# Side-chain replacements in a minibinder against a ParB/Sulfiredoxin domain

A cysteine flanked by two asparagines marks the binding site on the target, a ParB/Sulfiredoxin domain-containing protein from Gammaproteobacteria. The starting design was a minibinder of 85 residues. All structures and binding effects were predicted computationally, and none was measured.

Target sequence: MSPQDLKPNEEVIPERVEWLQQKVLHEQIWRVPITVDRLSGSIMDGHHRHLVACRLGLAKVPCILLDYDEVEFISTHPSRALTPKCVIEHAQAGQRLPAKSTRHQFVRPLPNCNISLKLLIDNSYQLDYHALRI

Starting binder: SPFEPVEATIRLEGRRYRVILIPLAVLTVEDDGREVEVIRYRVIAGGLVFNVDLPVQARDRRSWAELNKGQVATRLLEELERRAQ

Modelled complex:
Amino acid sequence: MSPQDLKPNEEVIPERVEWLQQKVLHEQIWRVPITVDRLSGSIMDGHHRHLVACRLGLAKVPCILLDYDEVEFISTHPSRALTPKCVIEHAQAGQRLPAKSTRHQFVRPLPNCNISLKLLIDNSYQLDYHALRI
Amino acid sequence: SPFEPVEATIRLEGRRYRVILIPLAVLTVEDDGREVEVIRYRVIAGGLVFNVDLPVQARDRRSWAELNKGQVATRLLEELERRAQ
């Protein structure tokens, strides 16, 4: 997906963005996909990675599209009991909750994608399946 | 089925590569300090032969298919660079 198709709903911690950007540039590998609500494009996990992708001008960012019924949503907001609906509404309105307002947990840990940064900088790669049955 | 050969076309830097992925085994590997269950494929791409380990976990089949393509393309790019040395 293009970084512009994702909708953040949470503020980021600037020091963490800078650290993560340097790590990605040093390793030249994108390890962890961003998890995204399929219908809204609202980010579930990966707000710092999303900003890194925007700052680096990446044409693509690795994403996993999910529905909220596949995820354990936890409100960590200090004064509100947030719901997925509230989070999506903030994303759609271009508004941001304070950093660390939400946590998303998956029943099984998601594996790393380990994609070369070179392939994310532009749209120079494309892969089509041709089912080969013998 | 994860145990059938897969044919794909990868466009990389303006060139097209016909790629055949042949499943060899299901095994557990270490990735970034974690144990991950993968399918090891032999990849045949033109004059190149190499292996790639792809995670068996696929909750969103479409999203994981695209990520797996990115991993195969990453390994192909690495093999092409190695041959150029």

The binder's first strand paired with the target strand spanning Tyr125 to His130, while its helix lay against the target loop carrying Cys113. Each variant was compared with the parent sequence, meaning the best design at that point. Below, replaced residues belong to the binder, and the residues they contacted belong to the target.

## 1. Ala65Arg and Leu67Lys

In the helix, Ala65 had no stable partner, whereas Leu67 rested against Pro33, Pro62, Ile64 and Cys113. The modelled interface was far poorer than that of the parent sequence. No reliable pose emerged. Placing a charge among nonpolar side chains was a plausible cause, although Arg65 may have contributed.

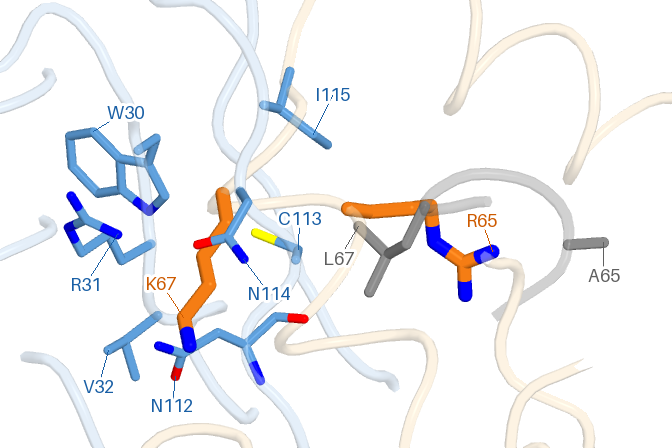
Leu67Lys and Ala65Arg, laid onto the earlier design's pose near target Arg31, Val32 and Cys113, with old side chains gray, new ones orange and target residues blue. Only one of the repeated predictions is pictured each time, with dashes for its possible hydrogen bonds; a bond that most other predictions lack is treated as absent in the text.

## 2. Pro55Ala

Pro55, in the fourth strand, lay against Pro111. Predicted affinity after its replacement was essentially unchanged, and the parent sequence was retained. Alanine reached the same proline, suggesting that a small nonpolar group sufficed.

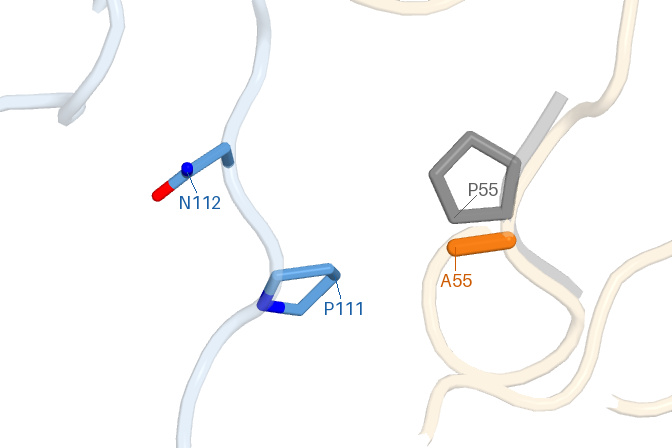
Pro55Ala beside target Pro111 and Asn112.

## 3. Ile10Leu and Lys69Phe

Ile10 in the first strand touched Leu127, and Lys69 in the helix touched Leu127 and Tyr129. The two replacements tightened the binder's predicted grip, and this variant became the parent sequence. Leu10 reached both Tyr125 and Leu127, while Phe69 contacted Leu127. A more hydrophobic covering probably suited this face of the target strand, but neither replacement could be credited individually.

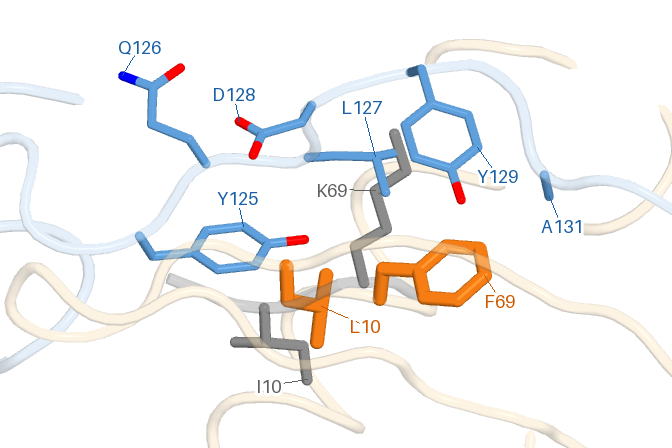
Lys69Phe and Ile10Leu with target Tyr125, Leu127 and Tyr129.

## 4. Gln71Tyr and Ala73Ile

Gln71 leaned on Cys113 and hydrogen-bonded to its backbone, and Ala73 touched Tyr125. Following these helix replacements, computed binding was about the same, and neither was kept. Tyr71 moved to Asn114 without the hydrogen bond, while Ile73 added Leu119 to its contacts. Gains and losses may have cancelled.

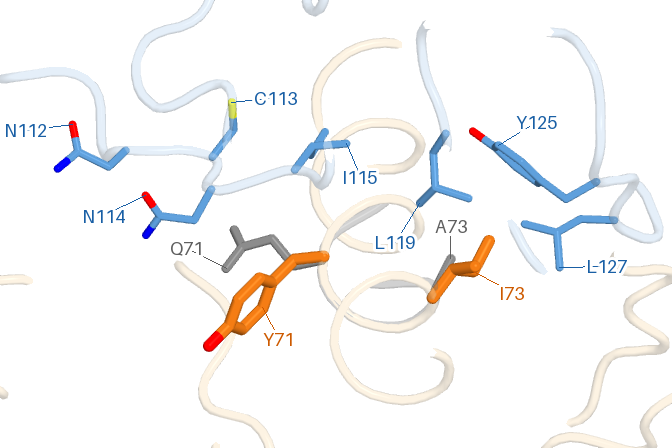
Gln71Tyr and Ala73Ile near target Cys113, Asn114, Leu119 and Tyr125.

## 5. Pro5Asp and Phe69Gln

Pro5, in a loop, only grazed Ile134, and Phe69 sat against Leu127. The variant's predicted affinity decreased sharply, and no dependable complex was obtained. Glutamine may have covered Leu127 poorly, although an effect of the new charge at position 5 could not be excluded.

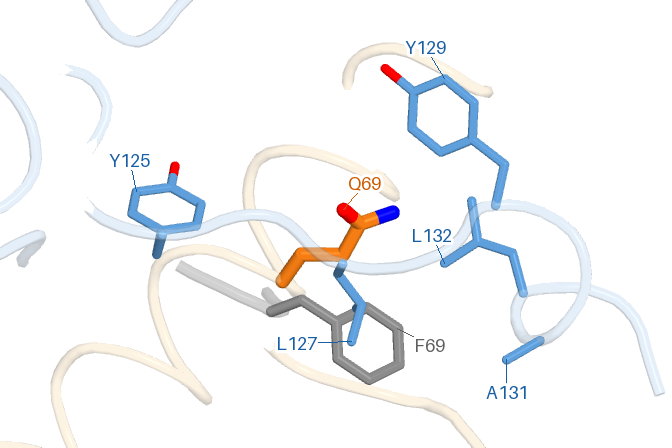
Phe69Gln near target Tyr125, Leu127 and Tyr129.

## 6. Glu13Arg and Phe69Tyr

The loop residue Glu13 formed a backbone hydrogen bond with Ser124, and Phe69 contacted Leu127. The modelled interface was better than that of the parent sequence, and both replacements were carried forward. Arg13 preserved the backbone bond, while Tyr69 extended from Leu127 to Ala131 and Ile134. This wider engagement of the target's tail offered a likely explanation, though the charge reversal was not tested separately.

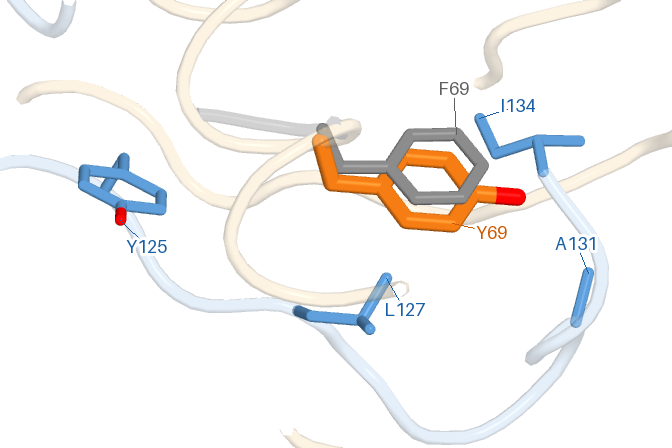
Phe69Tyr with target Leu127, Ala131 and Ile134.

## 7. Leu54Val and Pro55Ala

These neighbors in the fourth strand rested on Ile134 and Pro111, respectively. Expected affinity after shortening both was about unchanged, so the parent sequence stood. Val54 only brushed Ile134, and Ala55 again met Pro111. Smaller nonpolar residues seemed tolerable, perhaps helped by new hydrogen bonds from binder Gln57 to the target backbone.

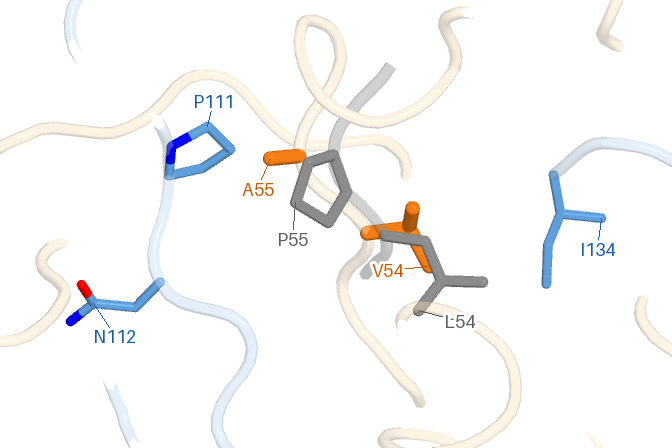
Pro55Ala and Leu54Val with target Pro111, Asn112 and Ile134.

## 8. Trp64Tyr and Gln71Met

Trp64 covered Leu110 and Pro111, and Gln71 hydrogen-bonded to the Cys113 backbone. Altering both helix positions loosened the predicted grip. Tyr64 contacted Ile64 and Pro111, while Met71 touched Cys113 and Ile115 without the hydrogen bond. Because that bond had also been lost with Tyr71 at no net cost, the smaller ring at position 64 may have shared responsibility.

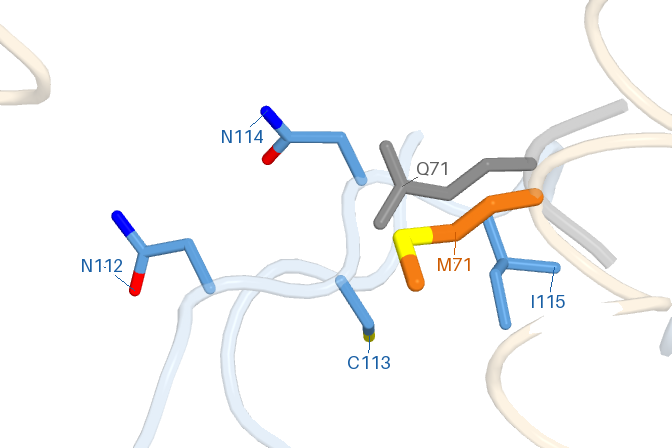
Gln71Met beside target Cys113 and Ile115.

## 9. Leu12Glu and Leu67Met

Leu12, in the first strand, lightly touched Leu119, Ser124 and Tyr125, while Leu67 occupied the pocket beside Cys113. Following these replacements, predicted binding was greatly reduced, and no credible pose was found. A carboxylate may have been unsuitable near Leu119 and Tyr125, or unbranched methionine may have fitted the pocket poorly.

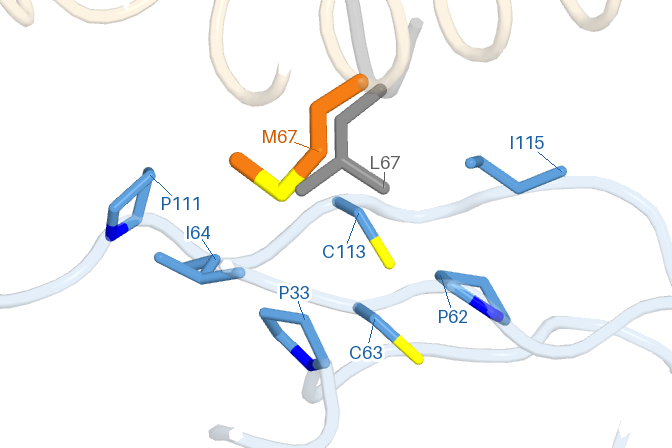
Leu67Met among target Pro33, Pro62, Ile64 and Cys113.

## 10. Leu67Ala

Here Leu67, in contact with Pro33, Pro62, Ile64 and Cys113, was replaced alone. The variant's computed affinity decreased steeply. Alanine made only glancing contact with Cys113 and Ile115, presumably leaving the pocket largely empty. This isolated the importance of Leu67, consistent with the losses in the variants containing Lys67 and Met67.

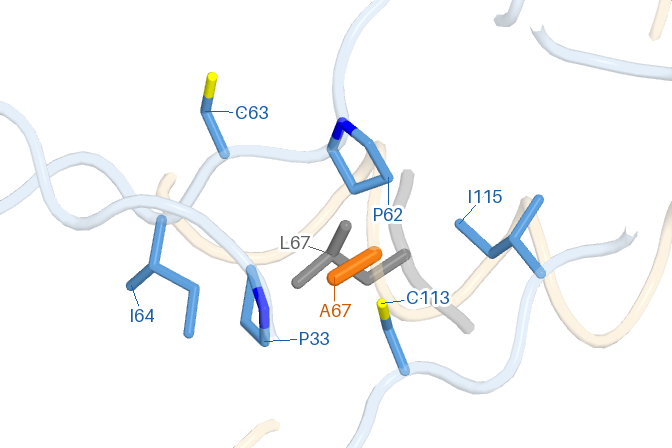
Leu67Ala with target Pro33, Pro62, Ile64, Cys113 and Ile115.

## 11. Val56Gln and Asn68Val

Val56, in a loop, had no regular partner, whereas Asn68 in the helix touched Ile134 and hydrogen-bonded to its backbone. The modelled interface was poorer than that of the parent sequence. Gln56 merely skimmed Arg108, and Val68 made no lasting contact. Valine cannot form a side-chain hydrogen bond, so the target's terminal residue had probably lost an anchor.

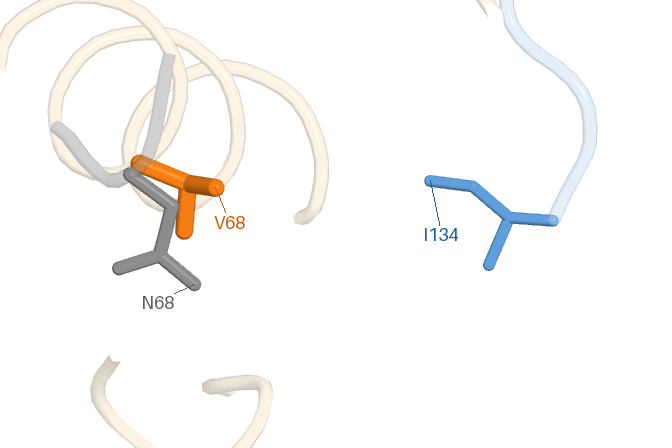
Asn68Val beside target Ile134.

## 12. Arg11Leu and Thr74Leu

Arg11 lay against Gln126 and paired with it through the backbone, while Thr74 in the helix touched Ser116 and hydrogen-bonded to its backbone. Predicted affinity after these replacements was much reduced, and the binder could not be placed with confidence. Leucine lacks the threonine hydroxyl and may also have suited the polar surroundings of position 11 poorly; the two effects were not separated.

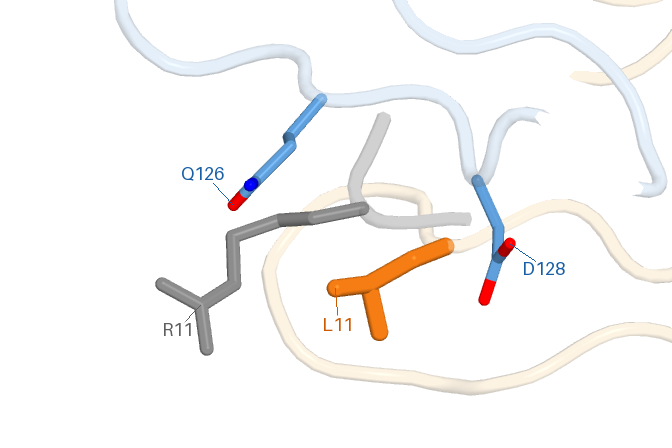
Arg11Leu near target Gln126 and Asp128.

## 13. Ala8Ile and Leu12Asn

Both first-strand residues made only light contacts, Ala8 with Leu127 and Ala131, and Leu12 with Leu119, Ser124 and Tyr125. Their replacement weakened the binder's expected hold. Ile8 grazed His130 and Asn12 met Tyr125, while binder Val6 and Tyr69 lost Ile134. Added bulk at position 8 may have displaced the target's tail, or position 12 may have preferred a nonpolar residue, as the Glu12 variant also allowed.

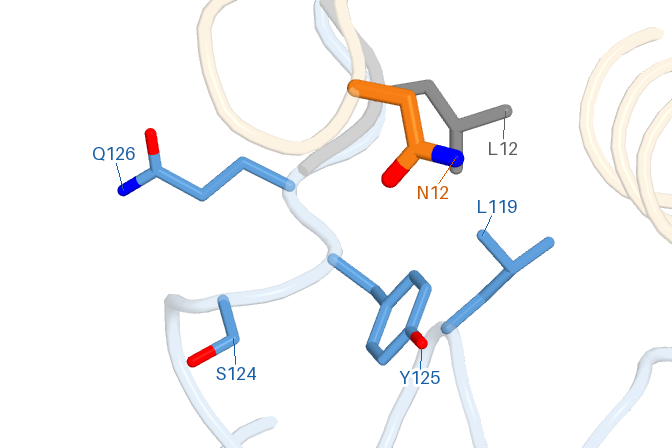
Leu12Asn with target Leu119, Ser124 and Tyr125.

## 14. Arg61Phe

The loop residue Arg61 formed a salt bridge with Glu70 and a hydrogen bond to the Leu65 backbone. Following its replacement, modelled binding was essentially unaltered, and arginine was retained. Phe61 lost both interactions and only brushed Arg133. They may have contributed little, or new backbone pairing along the binder's first strand may have compensated.

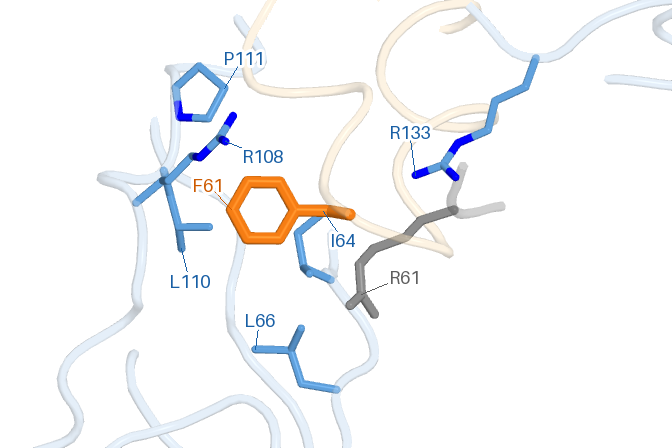
Arg61Phe, with the old binder laid onto the new pose, near target Ile64, Leu66 and Arg133.

## 15. Glu7Ile

In the parent sequence, Glu7 of the first strand had no persistent target contact. The variant's predicted affinity increased, and it became the new parent sequence. Ile7 itself only skimmed Tyr129, His130 and Ala131. However, binder Thr9 gained a backbone hydrogen bond with Tyr129, and binder Ala8 and Tyr69 both reached His130. Beta-branched residues favor strands, so isoleucine may have acted indirectly by steadying the pairing.

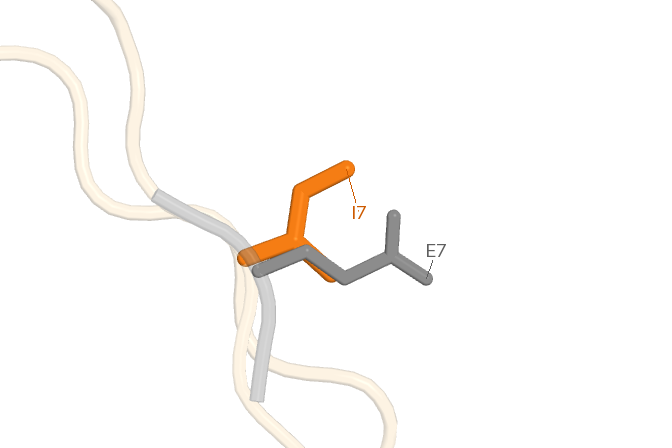
Glu7Ile, with no target residue close enough to be drawn.

## 16. Leu54Gln

Leu54 rested against Ile134. With glutamine in its place, the computed interface was far worse than that of the parent sequence. Gln54 had no consistent partner, and the binder's first strand lost contacts with Leu127, Tyr129 and His130. Since valine had been tolerated, polarity seemed a likelier cause than the loss of direct contact alone.

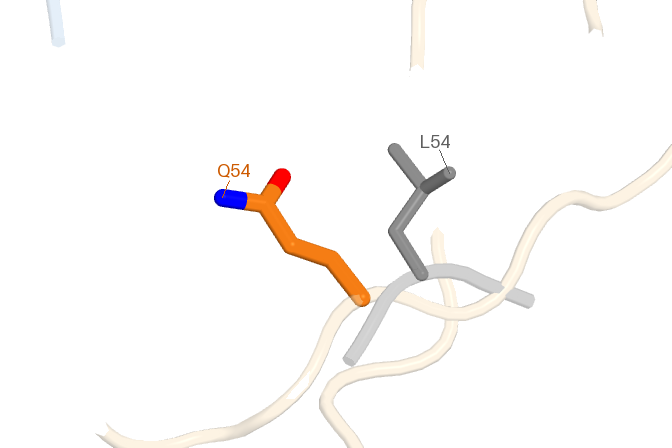
Leu54Gln, with the old binder laid onto the new pose and no target residue near enough to be shown.

## 17. Arg13Phe and Pro55Leu

Arg13 shared a backbone hydrogen bond with Ser124, and Pro55 touched Pro111. Predicted affinity after these replacements was greatly reduced. Phe13 kept the bond and added packing against Leu119 and Ser124, while Leu55 still met Pro111, so local contacts did not explain the result. The first strand lost contacts with Tyr125, Tyr129 and His130, suggesting that either larger hydrophobic group could have shifted the pose.

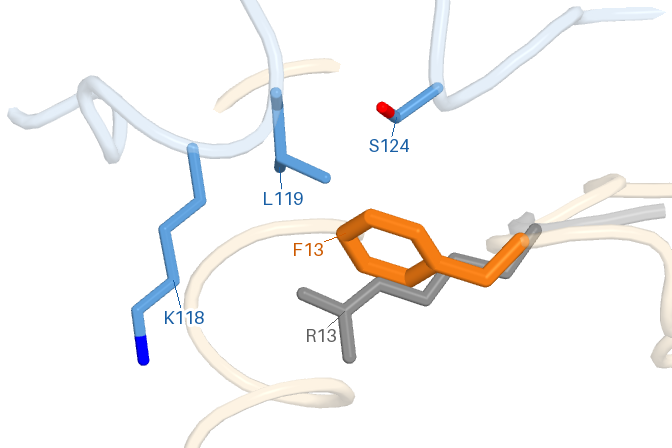
Arg13Phe near target Lys118, Leu119 and Ser124.

## What the predictions favored

The best design was variant 15, which carried Glu7Ile, Ile10Leu, Glu13Arg and Lys69Tyr. It had a confidently modelled interface and was predicted to bind far better than the starting design.

Final binder: SPFEPVIATLRLRGRRYRVILIPLAVLTVEDDGREVEVIRYRVIAGGLVFNVDLPVQARDRRSWAELNYGQVATRLLEELERRAQ

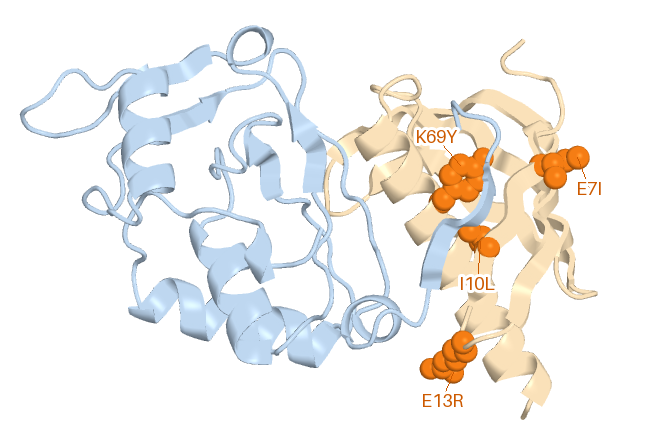
The final complex, with the target pale blue, the binder pale orange and side chains differing from the start shown as orange spheres.

The predictions favored leucine at binder position 67, filling the pocket formed by target Pro33, Pro62, Ile64 and Cys113. They also favored backbone pairing of binder positions 9, 11 and 13 with the target between Ser124 and Tyr129, supported by isoleucine at 7. Leucine at 10 and tyrosine at 69, each introduced alongside another replacement, covered target Leu127 and its neighbors. Position 54 called for a nonpolar residue near target Ile134, and proline or alanine served at 55.

With less certainty, the results supported keeping binder Trp64 against target Pro111, Leu12 against target Tyr125, and Asn68 and Thr74 as hydrogen-bond partners for the target backbone. The salt bridge from binder Arg61 appeared dispensable. The clearest changes to avoid were shrinking Leu67 and making position 54 polar. Paired replacements also cautioned against a charge at 67, polar residues at 12, glutamine at 69, and bulky hydrophobic groups at 13 and 55.